# Shaping a minibinder against a bacterial YCII-related protein

The starting design is a helical minibinder of 91 residues that sits on a bacterial YCII-related domain-containing protein mainly through its second helix.

Target: MKYFIVEGILKKQEKVDESIMKEHMAYTQKAMDTGLILMSGLKADMSGGIFVIKSESIEKLMEYLSSEPFKVSGIQDYKVIEFSAHYFNQSPSKWFDN

Starting design: LPGETPAERAARMAKEKERRKQMIRVLEDFEAGDLSGPDKERLKRFIRLIVLEAKVMVKLSAETETDEEDERLIREIERLIRELERKVRES

A model of the two together, with the target as the first chain:
């Protein structure tokens, strides 16, 4: 299993409607429900989202991202950084809890 | 849902409730934010996107089982949507 940081880069956000948003939400929810996404959030410069995800390979991850509704519609592009997870703190929700 | 055990149903409803709470925190962050800086137009476009996501969540909630707490959370999401739409309109 390999680990990745995925950066979303919004391109044509004016193209988003309810139908595309619903498809996007369902697509990402499946990865959340199967435990592939560790955490997600919004970039502070409002240029897109960011999430931490695991996959068997970069090829499998790129295949997953290539079918993502925002990607398919040209609304958002993705950049990927592979990393090794070596040092850990508490769970993400607790770590960010103030 | 078809074929769902009582335990699976309870877990799904709890997960949905947590997602509604998470959406409220996101909307509150944007409601509290300042819409007067040099990035105002970018922020307005981003708020419209987040509001659309919240509206889809509310619409999907009408198709699922909800308890009294869920209904309060949904009403709060709807209130925050209206506040953010007003904020964008008035800026």
């Amino acid at each position: 299993m390999k680990y990745f940081i995925v950066e979303g880069i919004l391109k044509k956000q004016e193209k988003v409607d309810e139908s595309i948003m619903k498809e996007h939400m369902a697509y990402t929810q499946k990865a959340m429900d199967t435990g592939l996404i560790l955490m997600s959030g919004l970039k502070a410069d409002m240029s897109g989202g960011i999430f931490v995800i695991k996959s068997e390979s970069i090829e499998k991850l790129m295949e997953y991202l290539s079918s993502e509704p925002f990607k398919v519609s040209g609304i958002q592009d993705y950049k990927v950084i592979e990393f090794s997870a070596h040092y850990f703190n508490q769970s993400p929700s607790k770590w960010f809890d103030n | 849902l078809p074929g769902e055990t009582p335990a699976e149903r309870a877990a799904r409803m709890a997960k949905e409730k947590e997602r509604r709470k998470q959406m409220i925190r996101v909307l509150e962050d944007f409601e509290a934010g300042d819409l007067s800086g040099p990035d105002k137009e970018r922020l307005k476009r981003f708020i419209r996107l987040i509001v659309l996501e919240a509206k889809v969540m509310v619409k999907l909630s009408a198709e699922t089982e909800t308890d009294e707490e869920d209904e309060r959370l949904i009403r709060e999401i709807e209130r925050l949507i209206r506040e953010l739409e007003r904020k964008v309109r008035e800026s």

At one end of that helix, the binder's L43, F46 and I50 cover a hydrophobic patch of the target, formed by strand residues L10 and L42 and loop residue M46. Further along, the binder's L49, L52, E53 and V56 follow the target from V16 into the helix bearing E18, M21, K22 and M25. The binder's first helix adds contacts through R19 and F30.

All structures and effects here are computed by prediction, and none is measured. Each design is compared with the baseline, the best one so far, beginning with the starting design.

## R25->K

R25, in the binder's first helix, has no steady contact with the target. R25->K likely makes the binder neither tighter nor looser. Lysine keeps the charge and also finds no partner, so the baseline stands.

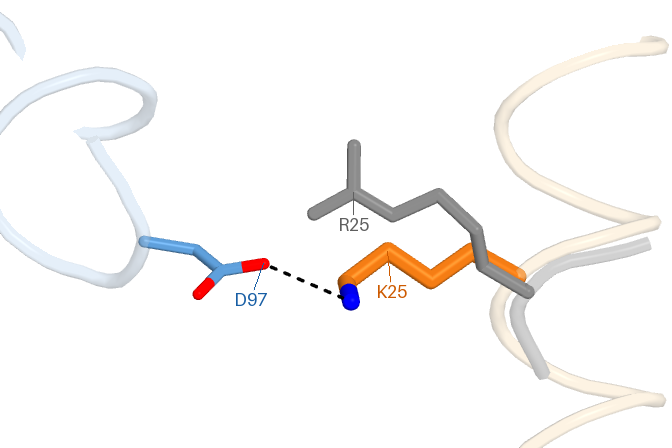
R25->K near target D97, with the old side chain in gray, the new one in orange and the target's residues in blue. In every panel, a dashed line is a polar contact in that particular model; a bond that most other predictions lack is treated as absent in the text.

## F46->N/L52->V

In the second helix, F46 lies against target L10, L42 and M46, while L52 spans target V16, D17, E18 and M21. With these swaps, predicted affinity falls sharply. N46 hydrogen-bonds to the backbone of target M46 but abandons L10 and L42, and V52 reaches only E18 and M21. One hydrogen bond probably cannot repay so much lost packing, though the swaps' shares cannot be separated.

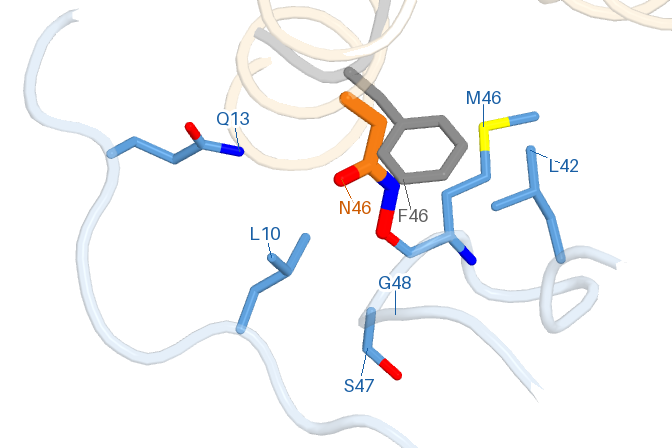
F46->N with target L10, Q13, L42, M46, S47 and G48.

## R45->A

The binder's R45 only grazes target Q13. R45->A is expected to leave affinity intact. A45 hydrogen-bonds to Q13 through its backbone, suggesting that the long side chain is dispensable. The baseline keeps arginine.

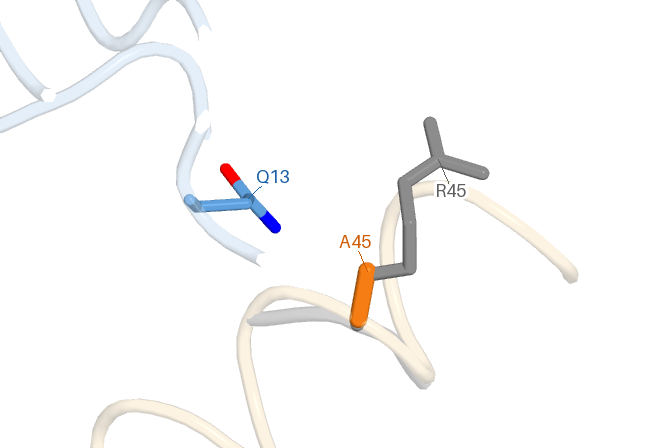
R45->A with target Q13.

## K59->R

K59, late in the second helix, forms a salt bridge with target E18. K59->R likely binds about as tightly as the baseline and is not adopted. Arginine keeps the bridge and adds some packing against E18, so either positive side chain seems to serve.

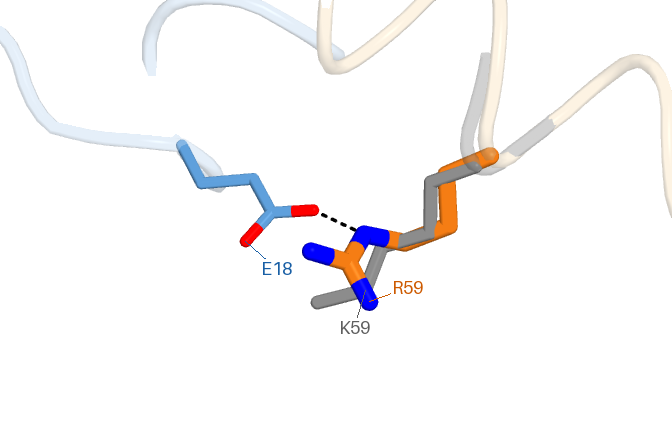
K59->R with target E18.

## L49->G

The binder's L49 nestles among target L10, V16 and M21. As a result of L49->G, modelled affinity decreases. Glycine barely reaches M21 and loses the other two. It probably leaves a hollow between hydrophobic surfaces, and its flexibility may also weaken the helix.

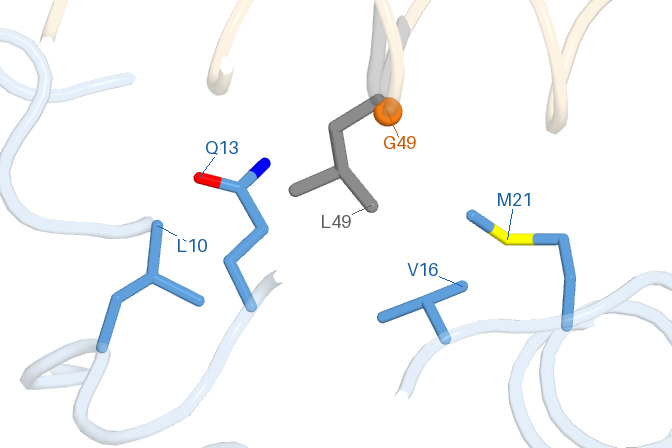
L49->G with target L10, Q13, V16 and M21.

## L43->Y/L52->F

The binder's L43 rests on target M46, and L52 on target V16, D17, E18 and M21. L43->Y/L52->F is expected to lower affinity. Both rings keep those partners, but the binder's L49 loses target M21 and its I50 loses target L42. Extra bulk from either swap may hold the helix slightly away.

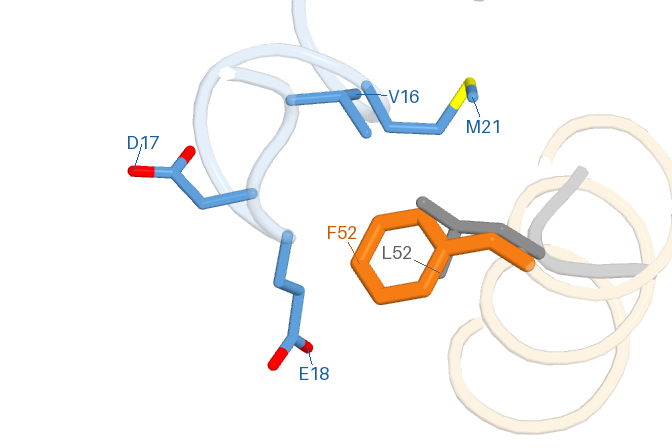
L52->F with target V16, D17, E18 and M21.

## R19->L/L43->W

The binder's R19 hydrogen-bonds to and lies against target Q29 and forms a salt bridge with D33, while L43 touches target M46. This pair likely leaves binding much as it is, and the baseline stays. L19 merely brushes Q29, and W43 still meets M46. Unless the swaps offset each other, the polar contacts of R19 seem to matter little.

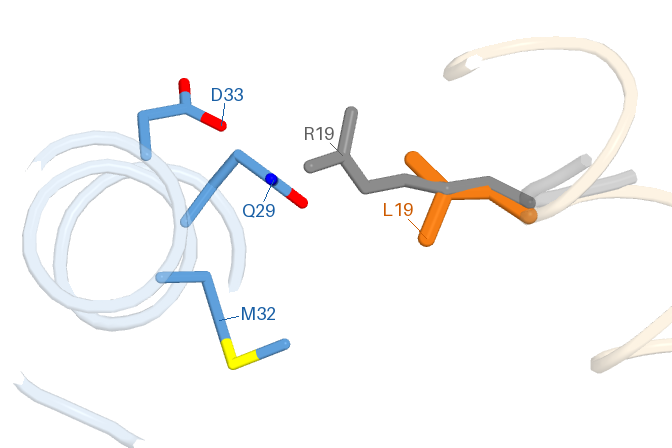
R19->L with target Q29, M32 and D33.

## F30->L/M57->F

F30 in the first helix leans on target L42, and M57 in the second hardly reaches target M25. With both swaps, predicted affinity increases, and this design becomes the baseline. L30 touches target M46 instead, and F57 settles against M25. An aromatic ring suits methionine's polarizable side chain, but the gain could come from either swap or both.

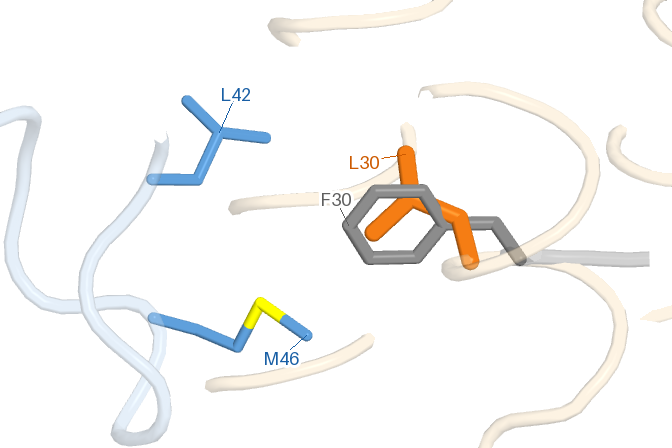
F30->L with target L42 and M46.

## L52->W

In the new baseline, L52 contacts target V16, D17 and M21. L52->W is expected to lower affinity greatly. Tryptophan touches V16, E18 and M21 and hydrogen-bonds to the V16 backbone, but its neighbours suffer. The binder's L49 loses M21, its V56 loses E18, and its R45 and K59 approach like charges on target K12 and K22. The large ring probably forces the helix out of its seat.

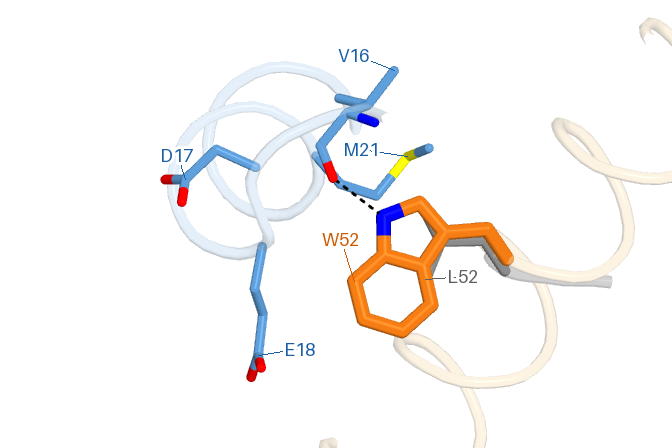
L52->W with target V16, D17, E18 and M21.

## L43->K

The binder's L43 still rests on target M46. L43->K likely makes a tighter binder, and it joins F30->L/M57->F in the baseline. Lysine keeps the M46 contact, and the binder's F46 now also reaches target G48. Perhaps lysine's carbon stem supplies the packing while its charged tip faces water, though the contacts only partly explain the gain.

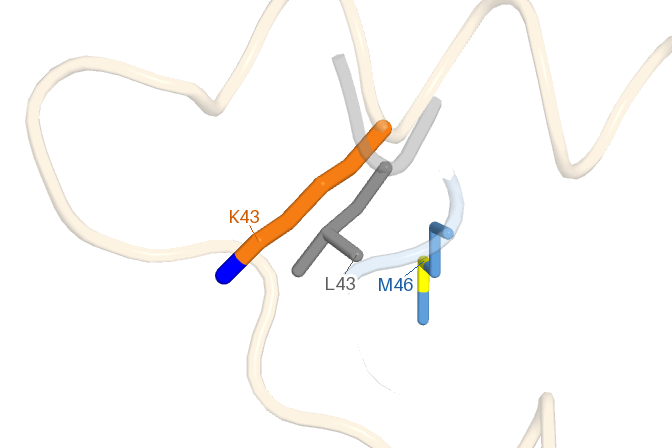
L43->K with target M46.

## F46->H/L52->Q

The binder's F46 now covers target L10, L42, M46 and G48, and L52 covers target V16, D17, E18 and M21. With these swaps, computed affinity drops steeply. H46 loses L42, while Q52 shifts to target K15 and V16, hydrogen-bonding to the V16 backbone but leaving M21. Even a new salt bridge from binder R48 to target E14 apparently cannot make up for two more polar side chains on hydrophobic ground.

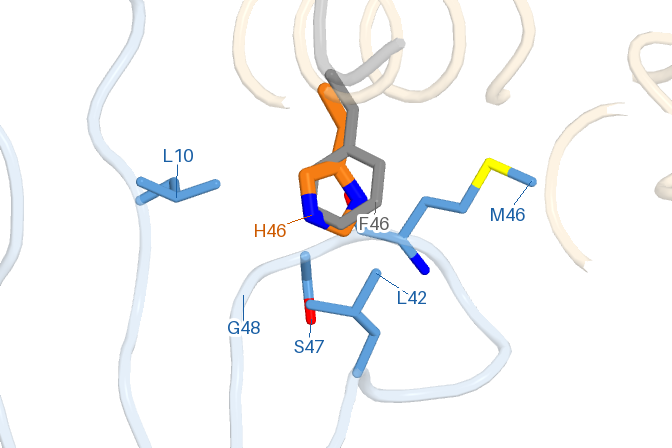
F46->H with target L10, L42, M46, S47 and G48.

## K59->R on the updated baseline

The binder's K59 both lies against target E18 and pairs with its charge. K59->R is expected to leave affinity unchanged here too. Arginine preserves the salt bridge, which seems to be what counts, and lysine stays in the baseline.

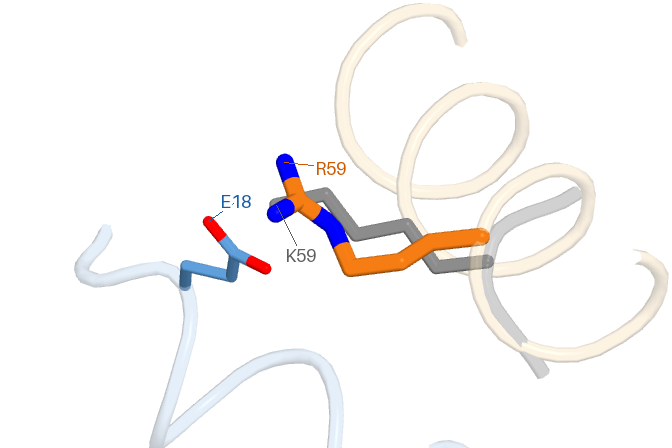
K59->R with target E18.

## R42->H/V56->N

The binder's R42 hydrogen-bonds to the backbone of target D45 and M46, and V56 sits among target E18, M21, K22 and M25. R42->H/V56->N likely makes a far looser binder. H42 trades those bonds for contact with target L10, N56 loses K22, and the binder's F57 comes off M25. Both the lost bonds and a polar amide beside two methionines could contribute.

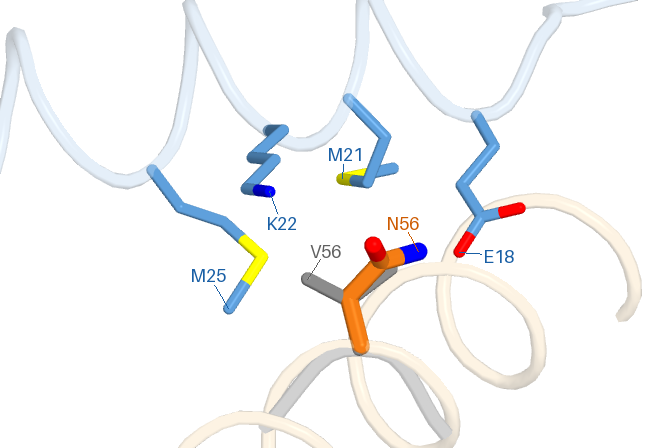
V56->N with target E18, M21, K22 and M25.

## L52->W on the updated baseline

The binder's L52 spans target V16, D17, E18 and M21. As a result of L52->W, predicted affinity decreases, though less severely than before. This time tryptophan keeps the first three and loses M21. The details differ, but both models suggest a ring too large to fit as leucine does.

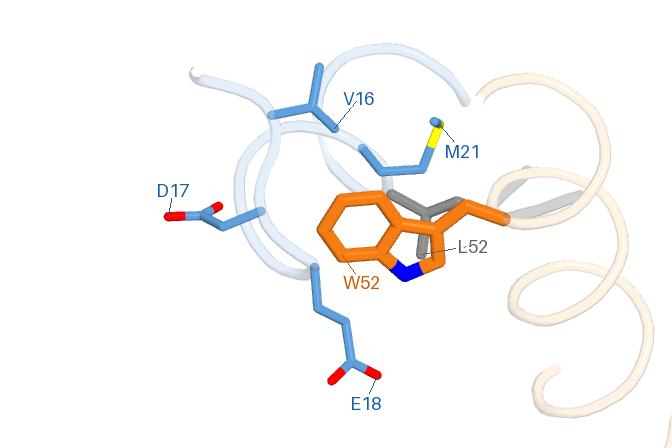
L52->W with target V16, D17, E18 and M21.

## D29->S

D29, in the first helix, makes no lasting target contact. D29->S is expected to leave affinity intact and is not kept. Serine makes none either. The salt bridge from binder R19 to target D33, absent from the baseline, returns without evident benefit.

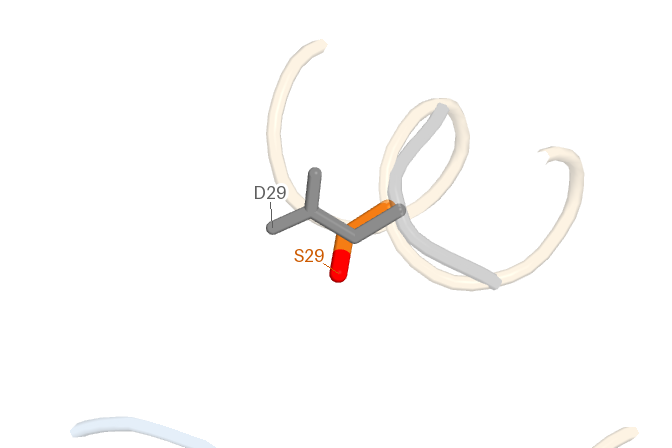
D29->S, with no target residue close enough to draw.

## E28->R

The neighbouring E28 also stays clear of the target. E28->R likely binds neither more tightly nor more loosely, so the baseline holds. Arginine finds no partner, and the charge reversal is probably too remote to be felt.

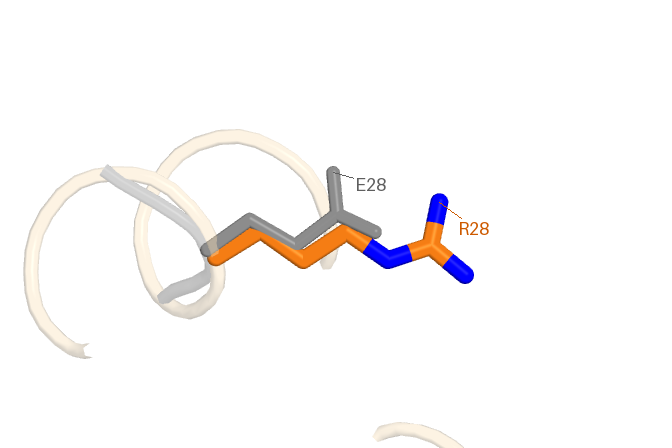
E28->R, with no target residue close enough to draw.

## K43->R

The binder's K43 lies along target M46. With K43->R, predicted affinity holds, and lysine is retained. Arginine makes the same contact, although binder R42 loses its hydrogen bond to the M46 backbone. Either long, positive side chain appears to suit this spot.

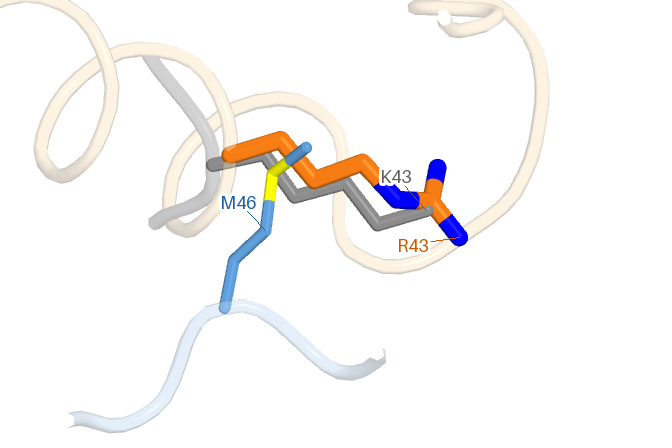
K43->R with target M46.

## K15->R/L52->E

K15 in the binder's first helix forms a salt bridge with target D33, while L52 has its usual partners, target V16, D17, E18 and M21. K15->R/L52->E is expected to lower affinity. R15 loses the bridge, though binder R19 takes it up, and E52 only skims M21. An acid near target D17 and E18 is a plausible culprit, but this pair cannot establish that.

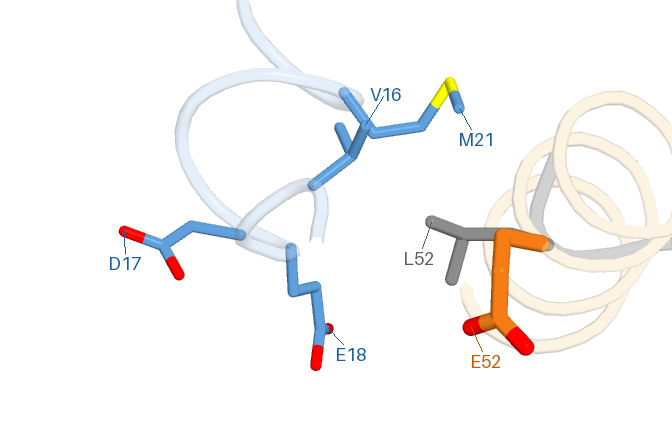
L52->E with target V16, D17, E18 and M21.

## R25->S/L52->S

The binder's R25 has no steady partner, whereas L52 touches target V16, D17, E18 and M21. R25->S/L52->S likely makes a looser binder. S25 remains out of contact, S52 scarcely reaches V16 and M21, and the binder's L49 loses target L10. Serine is probably too small and polar to replace leucine, although position 25 could also play a part.

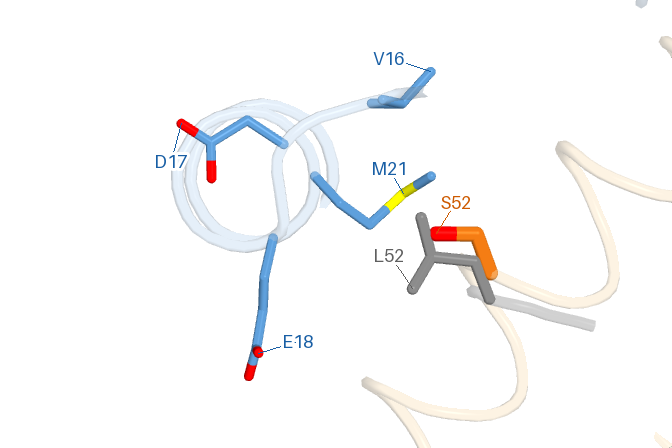
L52->S with target V16, D17, E18 and M21.

## The best design

The best design carries F30->L/L43->K/M57->F. It is predicted to bind far better than the starting design, and its modelled interface is confident.

Its sequence: LPGETPAERAARMAKEKERRKQMIRVLEDLEAGDLSGPDKERKKRFIRLIVLEAKVFVKLSAETETDEEDERLIREIERLIRELERKVRES

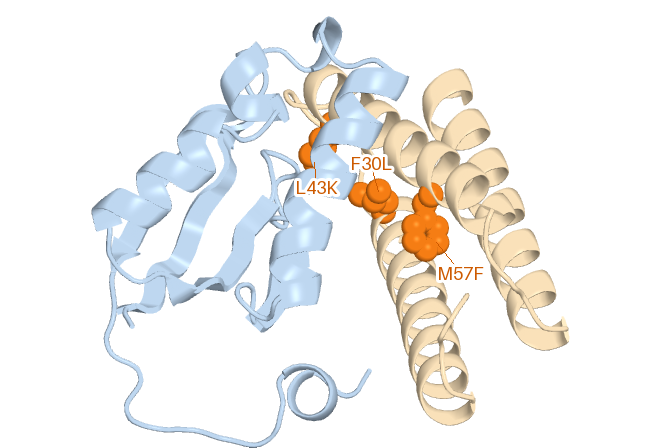
The whole final complex, with the target in pale blue, the binder in pale orange and the side chains that differ from the start as orange spheres.

## What this target wants

The predictions favor a well-fitted hydrophobic stripe along the binder's second helix. F46 and I50 cover the target's patch of L10, L42 and M46, L49 links L10 to V16 and M21, and L52, V56 and F57 continue along the target helix to M25. Single swaps support leucine at 49 and 52, and every replacement of L52, whether larger, smaller or polar, belongs to a design predicted to bind less well. The case for F46, V56, R42 and the L30/F57 combination rests on paired swaps.

Around that stripe, the predictions favor long, positive side chains on the binder: lysine or arginine at 43 against target M46, either one at 59 opposite target E18, and probably arginine at 42 for the target's loop backbone. Binder positions 25, 28, 29 and 45 appear tolerant, and the R19 salt bridge comes and goes without tracking predicted affinity.

The things to avoid are hollowing out the stripe, crowding position 52 with a large ring, and trading hydrophobic packing for an isolated hydrogen bond.